# Side-chain substitutions in a minibinder for ribosome-binding factor A

The target is ribosome-binding factor A from candidate division TM6 bacterium RIFCSPHIGHO2_12_FULL_32_22.

Target sequence: MSFSRLSDIKRNQKESLIFRVISDLYLQASLEDKNLIGLIPTRASLSSDKSKCFIMFYDPDGLEAFKKKLEILKLYKPSIRAALAKKIKSRYVPDLAFKFDEQFEKEQKIHEILDKVKKEDKF

Starting binder: NKEKKRVKILIKLLEILVKVFKYNIAKGGKPDPDNVSFFERILQYLRKATDSKDIKRVARKMEKAAEKGDLEALKEYIEELKELVKELQ

Structure prediction before any mutation:
């Protein structure tokens, strides 16, 4: 196993740990704050130096709806980061950035178009 | 009222997450383990949110369907949950 592959495995494990902690915290918050309802976290991605972690979200109502909910998510960021620090037991906790999962939304729109074409061909 | 409200929120999250499973399967042929874990976590909250035996039974079936990536079964179970929640106070 090369050092490059081992480094990728460690990165993926940290991303998975961060994602699982963040998704559970988001779930708890969404049950108490109606302004967060309608989002779903999709994945976590660390920056190349691991100083920052991007938490990607999907909102079925699109980017503008996400932007409104993002302002509420930012209010939770200090408590989310504190809870993450307890769970990961690391000296360095990455800074969190919440982002809209544009690739996921693009793929959903493509699938919707393809489904519509299939229905029209079946008549 | 509070029970019904929480169950509805959890069902909505499960429904959205099924779209994530569809995306995962299209990309990698199977659901992403992290998203399956999150789905299972939501189901745990659902079972705790209600005393309904029927909702708890459907939640257990959904765990198995999620692990298999059985999207059609999951969609059917979600519709069943939507009907069952109407029966809560």
């Amino acid at each position: 196993m090369s050092f490059s592959r081992l480094s990728d495995i460690k990165r993926n494990q940290k991303e998975s740990l961060i994602f699982r902690v963040i998704s559970d915290l988001y779930l708890q918050a969404s049950l108490e704050d109606k302004n967060l309802i309608g989002l779903i976290p999709t994945r976590a991605s660390l920056s190349s130096d691991k100083s920052k972690c991007f938490i990607m979200f999907y909102d079925p109502d699109g980017l503008e709806a996400f932007k409104k909910k993002l302002e509420i998510l930012k209010l939770y960021k200090p408590s989310i980061r504190a809870a993450l620090a307890k769970k990961i037991k690391s000296r360095y906790v990455p800074d969190l950035a919440f982002k809209f999962d544009e690739q996921f939304e693009k793929e959903q729109k493509i699938h919707e178009i393809l489904d519509k074409v299939k229905k029209e061909d079946k008549f | 009222n509070k029970e019904k409200k929480r169950v509805k929120i959890l069902i909505k999250l499960l429904e959205i997450l099924v779209k994530v499973f569809k995306y995962n399967i299209a990309k990698g042929g199977k659901p992403d383990p992290d998203n399956v874990s999150f789905f299972e976590r939501i189901l745990q909250y659902l079972r705790k949110a209600t005393d309904s035996k029927d909702i708890k039974r459907v939640a257990r079936k959904m765990e198995k369907a999620a692990e298999k990536g059985d999207l059609e079964a999951l969609k059917e179970y979600i519709e069943e949950l939507k009907e069952l929640v109407k029966e809560l106070q």

All structures and binding effects here are computed, not measured, and may be mistaken.

## Design 1: R6F+Y45D

In the starting binder, the first lead, R6 on helix 1 forms a salt bridge with target E32, and Y45 on helix 2 lies against target L27, Q28 and L31. Carrying R6F+Y45D, the binder is predicted to attach much less firmly.

F6 reaches target L31, but D45 finds no steady partner, and binder I9 and L10 lose L31. A short, charged aspartate probably covers these leucines poorly, though either substitution could contribute.

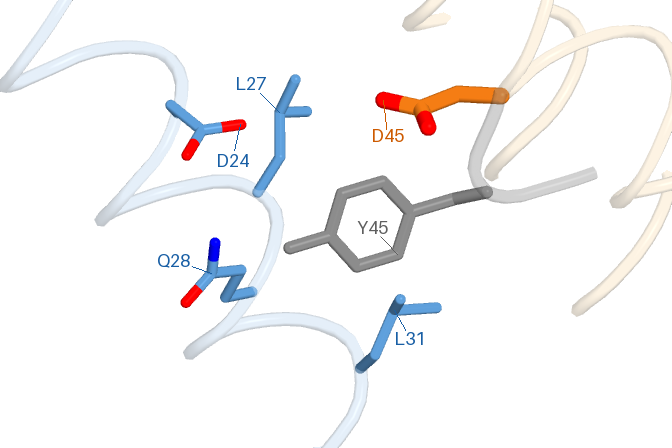
Y45D beside target D24, L27, Q28 and L31; in the close-ups, the old side chain is gray, the new one orange and target residues blue. Throughout, dashed lines are the polar contacts of just the one model drawn; the description keeps to bonds found in a majority of the models.

## Design 2: V20I+F38Y

Binder V20, on helix 1, touches target F104, while F38, on helix 2, sits among target S23, L27, I40 and P41. The predicted binding verdict for V20I+F38Y: greatly worsened.

I20 adds target I40 to its reach, but Y38 loses that residue, and binder I16 leaves target G38. The tyrosine hydroxyl may be hard to accommodate in this largely nonpolar site.

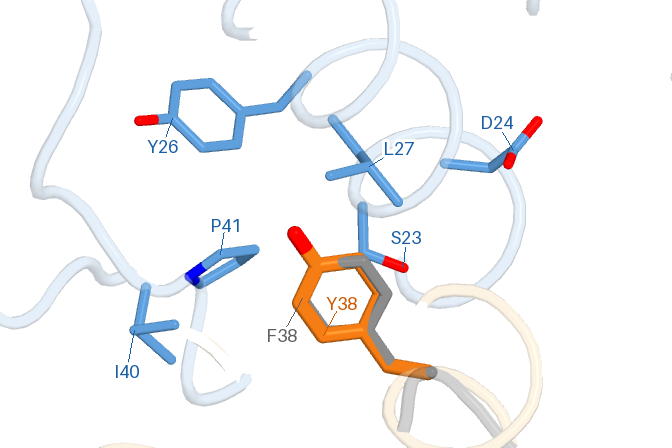
F38Y with target S23, D24, Y26, L27, I40 and P41.

## Design 3: K12E+I42S

Binder K12, on helix 1, rests against target I37, and I42, on helix 2, against target L27. In the K12E+I42S variant, modelled recognition of the target is far poorer than in the current lead.

Both new side chains only graze those partners, and binder F38 loses target I40. New hydrogen bonds from binder R41 to target S23 and the R20 backbone apparently cannot replace the lost nonpolar contact.

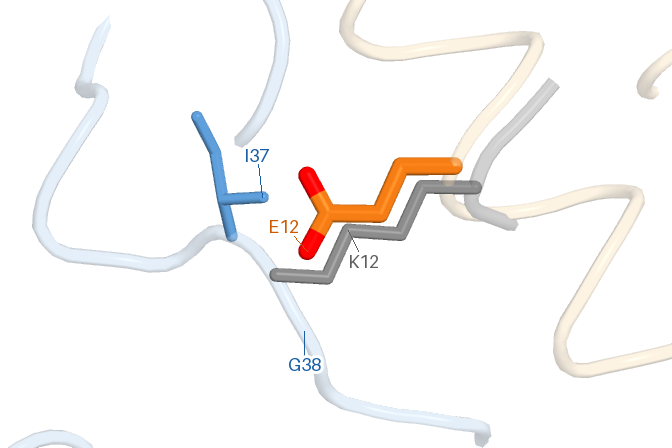
K12E near target I37 and G38.

## Design 4: R41M+Y45D

Binder R41, on helix 2, lies along target D24 and forms a salt bridge with it; binder Y45 covers target L27, Q28 and L31. Given R41M+Y45D, the variant is expected to fall short of the current lead.

M41 still touches target D24 but has no charge to pair with it. D45 hydrogen-bonds to target Q28 and leaves the leucines. Either loss could account for the decline.

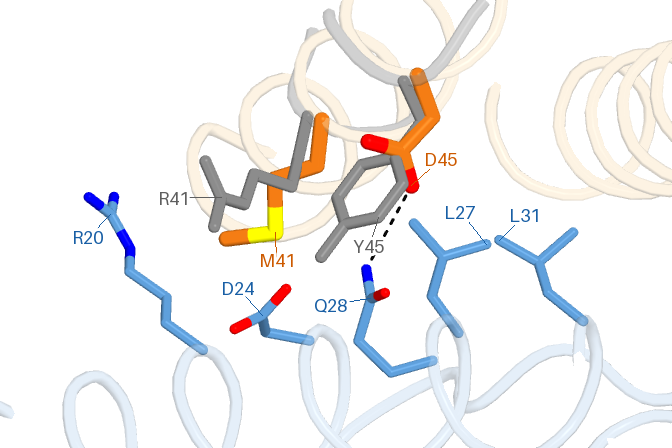
Y45D and R41M with target R20, D24, L27, Q28 and L31.

## Design 5: R6Y+L17I

Binder R6 pairs with target E32, and L17, also on helix 1, contacts target I40. Carrying R6Y+L17I, the binder is predicted to attach with about equal firmness, and the lead stays unchanged.

Y6 trades the salt bridge for contact with target L31, while I17 keeps target I40. The salt bridge therefore seems replaceable, at least in this combination.

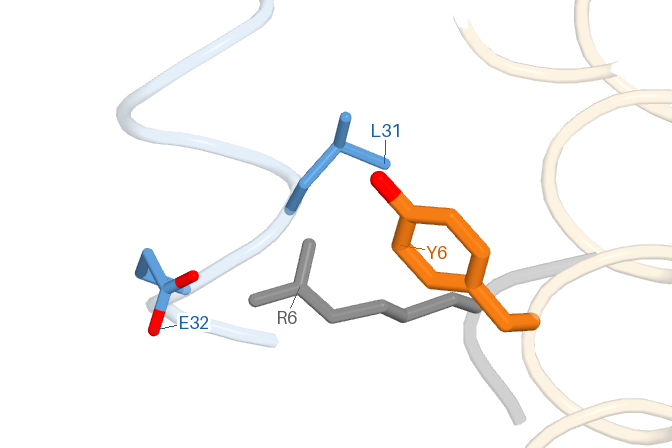
R6Y beside target L31 and E32.

## Design 6: L10I+K12Y

On helix 1, binder L10 meets target L31, and K12 meets target I37. The computed verdict on binding with L10I+K12Y: much worsened.

I10 only brushes target L31, whereas Y12 spreads over target I37 and G38. Branching closer to the backbone may shorten the reach of position 10, but the contacts do not readily explain so large a drop.

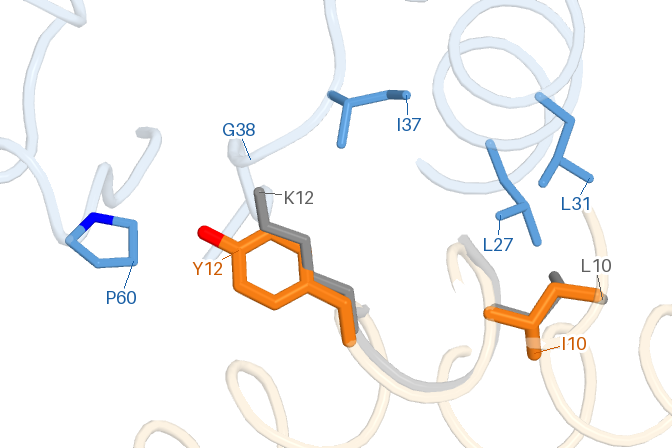
K12Y and L10I with target L27, L31, I37, G38 and P60.

## Design 7: I9F+K27S

Binder I9, on helix 1, nestles against target L31 and I37; binder K27, farther along, just skims target E107. In the I9F+K27S variant, predicted recognition is poorer than in the current lead.

F9 keeps both partners and adds target S30, S27 has no steady contact, and binder I16 loses target G38. The ring may nudge the helix, or the lysine's charge may be missed near target E107.

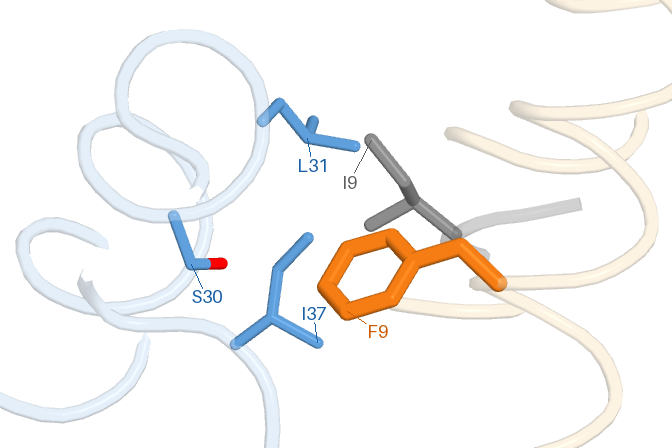
I9F against target S30, L31 and I37.

## Design 8: K22R+Y45Q

Binder K22, on helix 1, forms a salt bridge with target D115, and Y45 spans target L27, Q28 and L31. Given K22R+Y45Q, the variant is expected to surpass the current lead, and both substitutions are carried forward.

R22 gives up the salt bridge to hydrogen-bond with target Q108 and lie against H111, a role suited to arginine's flat, donor-rich tip. Q45, longer than aspartate and uncharged, retains target L27. Binder F38 gains target F19. Binder R41 bonds to target S23 but nears the like-charged R20, which loses its salt bridge to binder D34. Neither substitution can be credited alone.

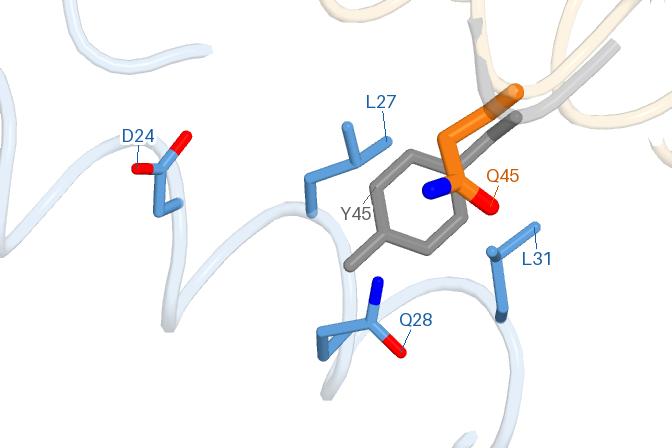
Y45Q with target D24, L27, Q28 and L31.

## Design 9: D34T+I42V

On helix 2, binder D34 hydrogen-bonds to target S16 and touches F19, while I42 contacts target L27. Carrying D34T+I42V, the binder is predicted to hold the target far less firmly.

T34 keeps only target F19, and V42 still meets L27. Helix 1 contacts also shift, including the loss of binder R22's bond to target Q108. Giving up the aspartate's hydrogen bond may unsettle the fit, though the smaller valine could share responsibility.

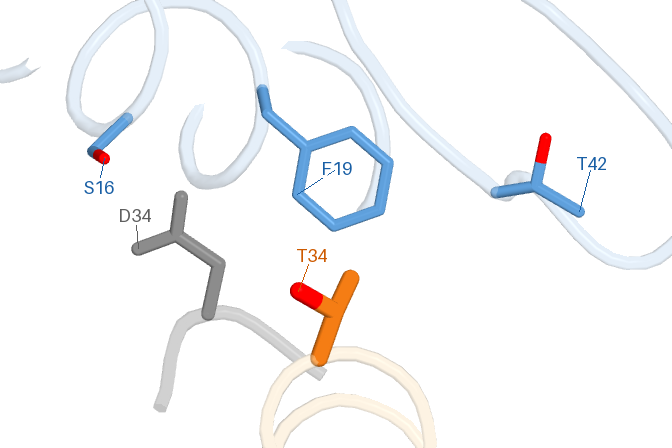
D34T near target S16, F19 and T42.

## Design 10: R22N+F38H

Binder R22 engages target Q108 and H111, and F38 fits among target F19, S23, I40 and P41. For R22N+F38H, the modelled binding verdict is sharply worsened.

N22 makes no bond to target Q108 and scarcely reaches H111, while H38 loses target F19. Asparagine is probably too short, and histidine too polar for its surroundings.

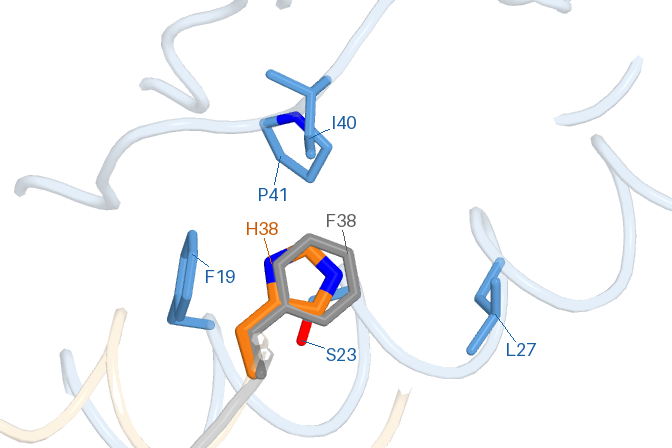
F38H among target F19, S23, L27, I40 and P41.

## Design 11: R6K+R41K

Binder R6 touches target L31 and pairs with E32; binder R41 bonds to target S23 and pairs with D24. In the R6K+R41K variant, computed recognition is poorer than in the current lead.

K6 keeps only target L31, and K41 only the salt bridge to D24. Binder D34 regains target R20, but F38 loses target F19. Charge alone seems insufficient, perhaps because lysine cannot bridge neighboring groups as arginine does.

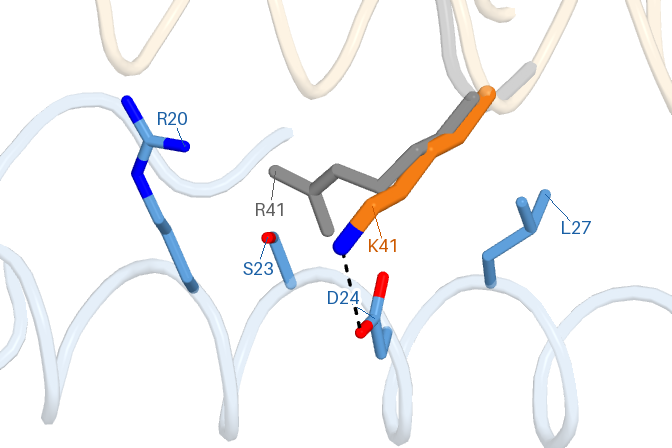
R41K with target R20, S23, D24 and L27.

## Design 12: R6W+L17F

Binder R6 contacts target L31 and E32, and binder L17 leans on target I40. Given R6W+L17F, the variant is expected to bind less well than the current lead.

W6 lies against target L31 and K34, without the salt bridge, and F17 still meets target I40. Since tyrosine at 6 was tolerated alongside isoleucine at 17, the bulk of the new rings is a likelier cause than the lost charge.

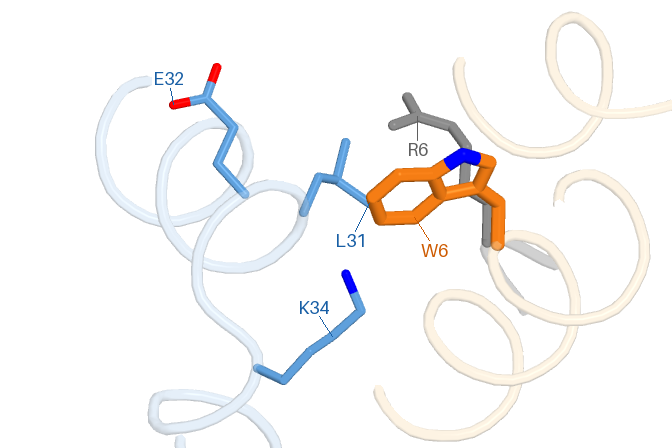
R6W beside target L31, E32 and K34.

## Design 13: L13F+V20A

Binder L13, on helix 1, lightly skirts target Y26, L27, S30, L39 and I40, while V20 touches target F104. Carrying L13F+V20A, the binder is predicted to attach less firmly.

F13 presses more closely on target Y26, L27, S30 and I40, and A20 retains F104. However, binder Y23 loses target F104, and a backbone bond from binder K19 replaces R22's bond to target Q108. Enlarging one side chain while shrinking another may tilt the helix.

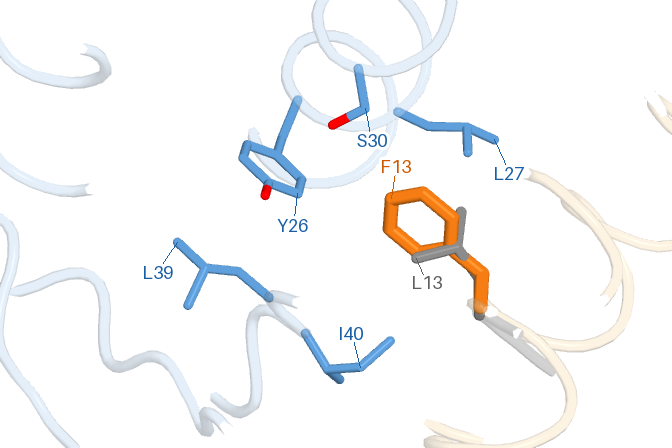
L13F with target Y26, L27, S30, L39 and I40.

## Design 14: D34I+R41T

Binder D34 hydrogen-bonds to target S16, and binder R41 engages target S23 and D24. The predicted verdict on binding with D34I+R41T: greatly worsened.

I34 touches target S16 and F19 but cannot form a side-chain hydrogen bond, and T41 hardly reaches target D24 or L27. Helix 2 probably depends on the polar links these substitutions remove.

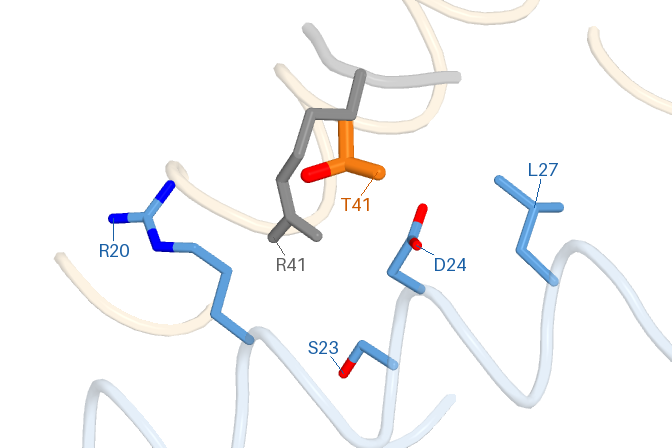
R41T near target R20, S23, D24 and L27.

## Design 15: K19N+F38Q

Binder K19, on helix 1, makes glancing contact with target F104 and Q108; binder F38 sits among target F19, S23, I40 and P41. In the K19N+F38Q variant, predicted recognition is far poorer than in the current lead.

The modelled complex is too uncertain to assign new contacts. As with tyrosine and histidine, added polarity at position 38 is a plausible cause, although K19N may contribute.

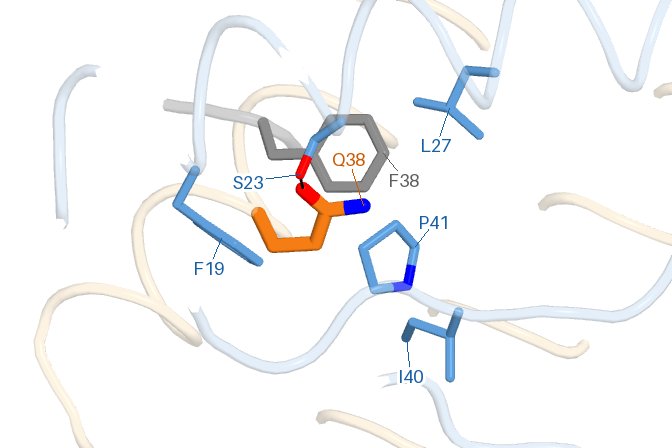
F38Q with target F19, S23, L27, I40 and P41.

## Design 16: R6K+L17F

Binder R6 meets target L31 and E32, and L17 meets target I40. Given R6K+L17F, the variant is expected to fall short of the current lead.

K6 loses the salt bridge and only grazes target L31, while F17 stays on target I40. Each substitution has appeared in another weakened design, so both remain suspect.

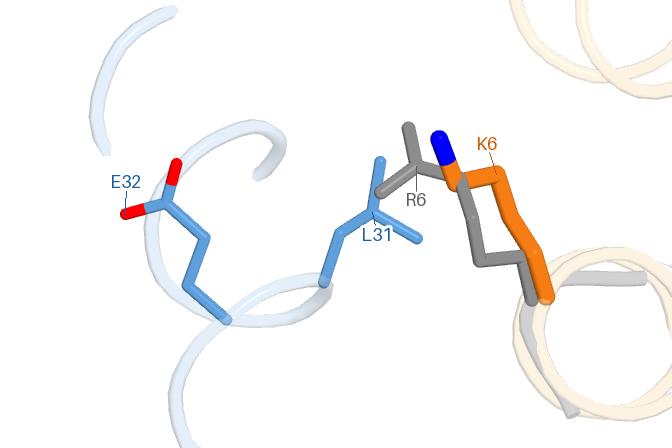
R6K beside target L31 and E32.

## Design 17: I16L+V20I

Binder I16, on helix 1, contacts target G38, I40, Y58 and P60, and binder V20 touches target F104. Carrying I16L+V20I, the binder is predicted to attach more firmly, and this design becomes the lead.

L16 releases target G38 but keeps the others, while I20 extends across target I40, T42 and F104. These neighbors, one helical turn apart, probably fill the surface better together. The presence of V20I also suggests that F38Y caused the decline in design 2, although the backgrounds differ.

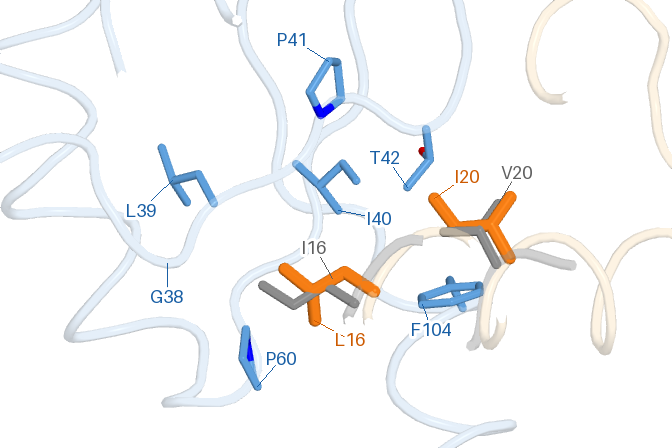
I16L and V20I with target G38, L39, I40, P41, T42, P60 and F104.

## What this target wants from a binder

The best design carries I16L+V20I+K22R+Y45Q. It is predicted to bind far better than the starting binder, with a confidently modelled interface.

Final binder: NKEKKRVKILIKLLELLVKIFRYNIAKGGKPDPDNVSFFERILQQLRKATDSKDIKRVARKMEKAAEKGDLEALKEYIEELKELVKELQ

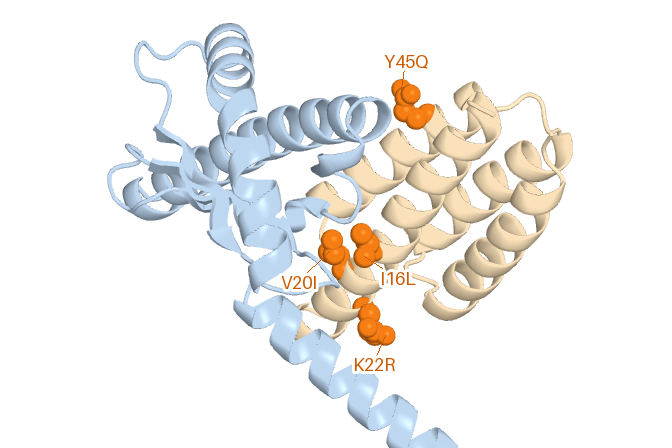
The final complex, with the target pale blue, the binder pale orange and side chains that differ from the start as orange spheres.

Because substitutions came in pairs, preferences at single positions are inferences. On binder helix 1, the predictions favor medium-sized aliphatic side chains: I9 and L10 at target L31, and L16, L17 and I20 around target I40. Binder R22 and Y23 extend the interface along the target helix bearing F104, E107, Q108 and H111. Position 6 suits arginine, with tyrosine apparently tolerated.

On binder helix 2, they favor phenylalanine at 38, beside target F19, I40 and P41, with I42 and an uncharged Q45 at target L27. Polar links flank this core: binder D34 to target S16, binder N35 to the target T42 backbone, and binder R41 to target S23 and D24.

The predictions disfavor designs with polar replacements at binder position 38, aspartate at 45, smaller side chains at 42, or phenylalanine at 9, 13 or 17. They likewise argue against replacing binder K12, D34 or R41, or shortening R22.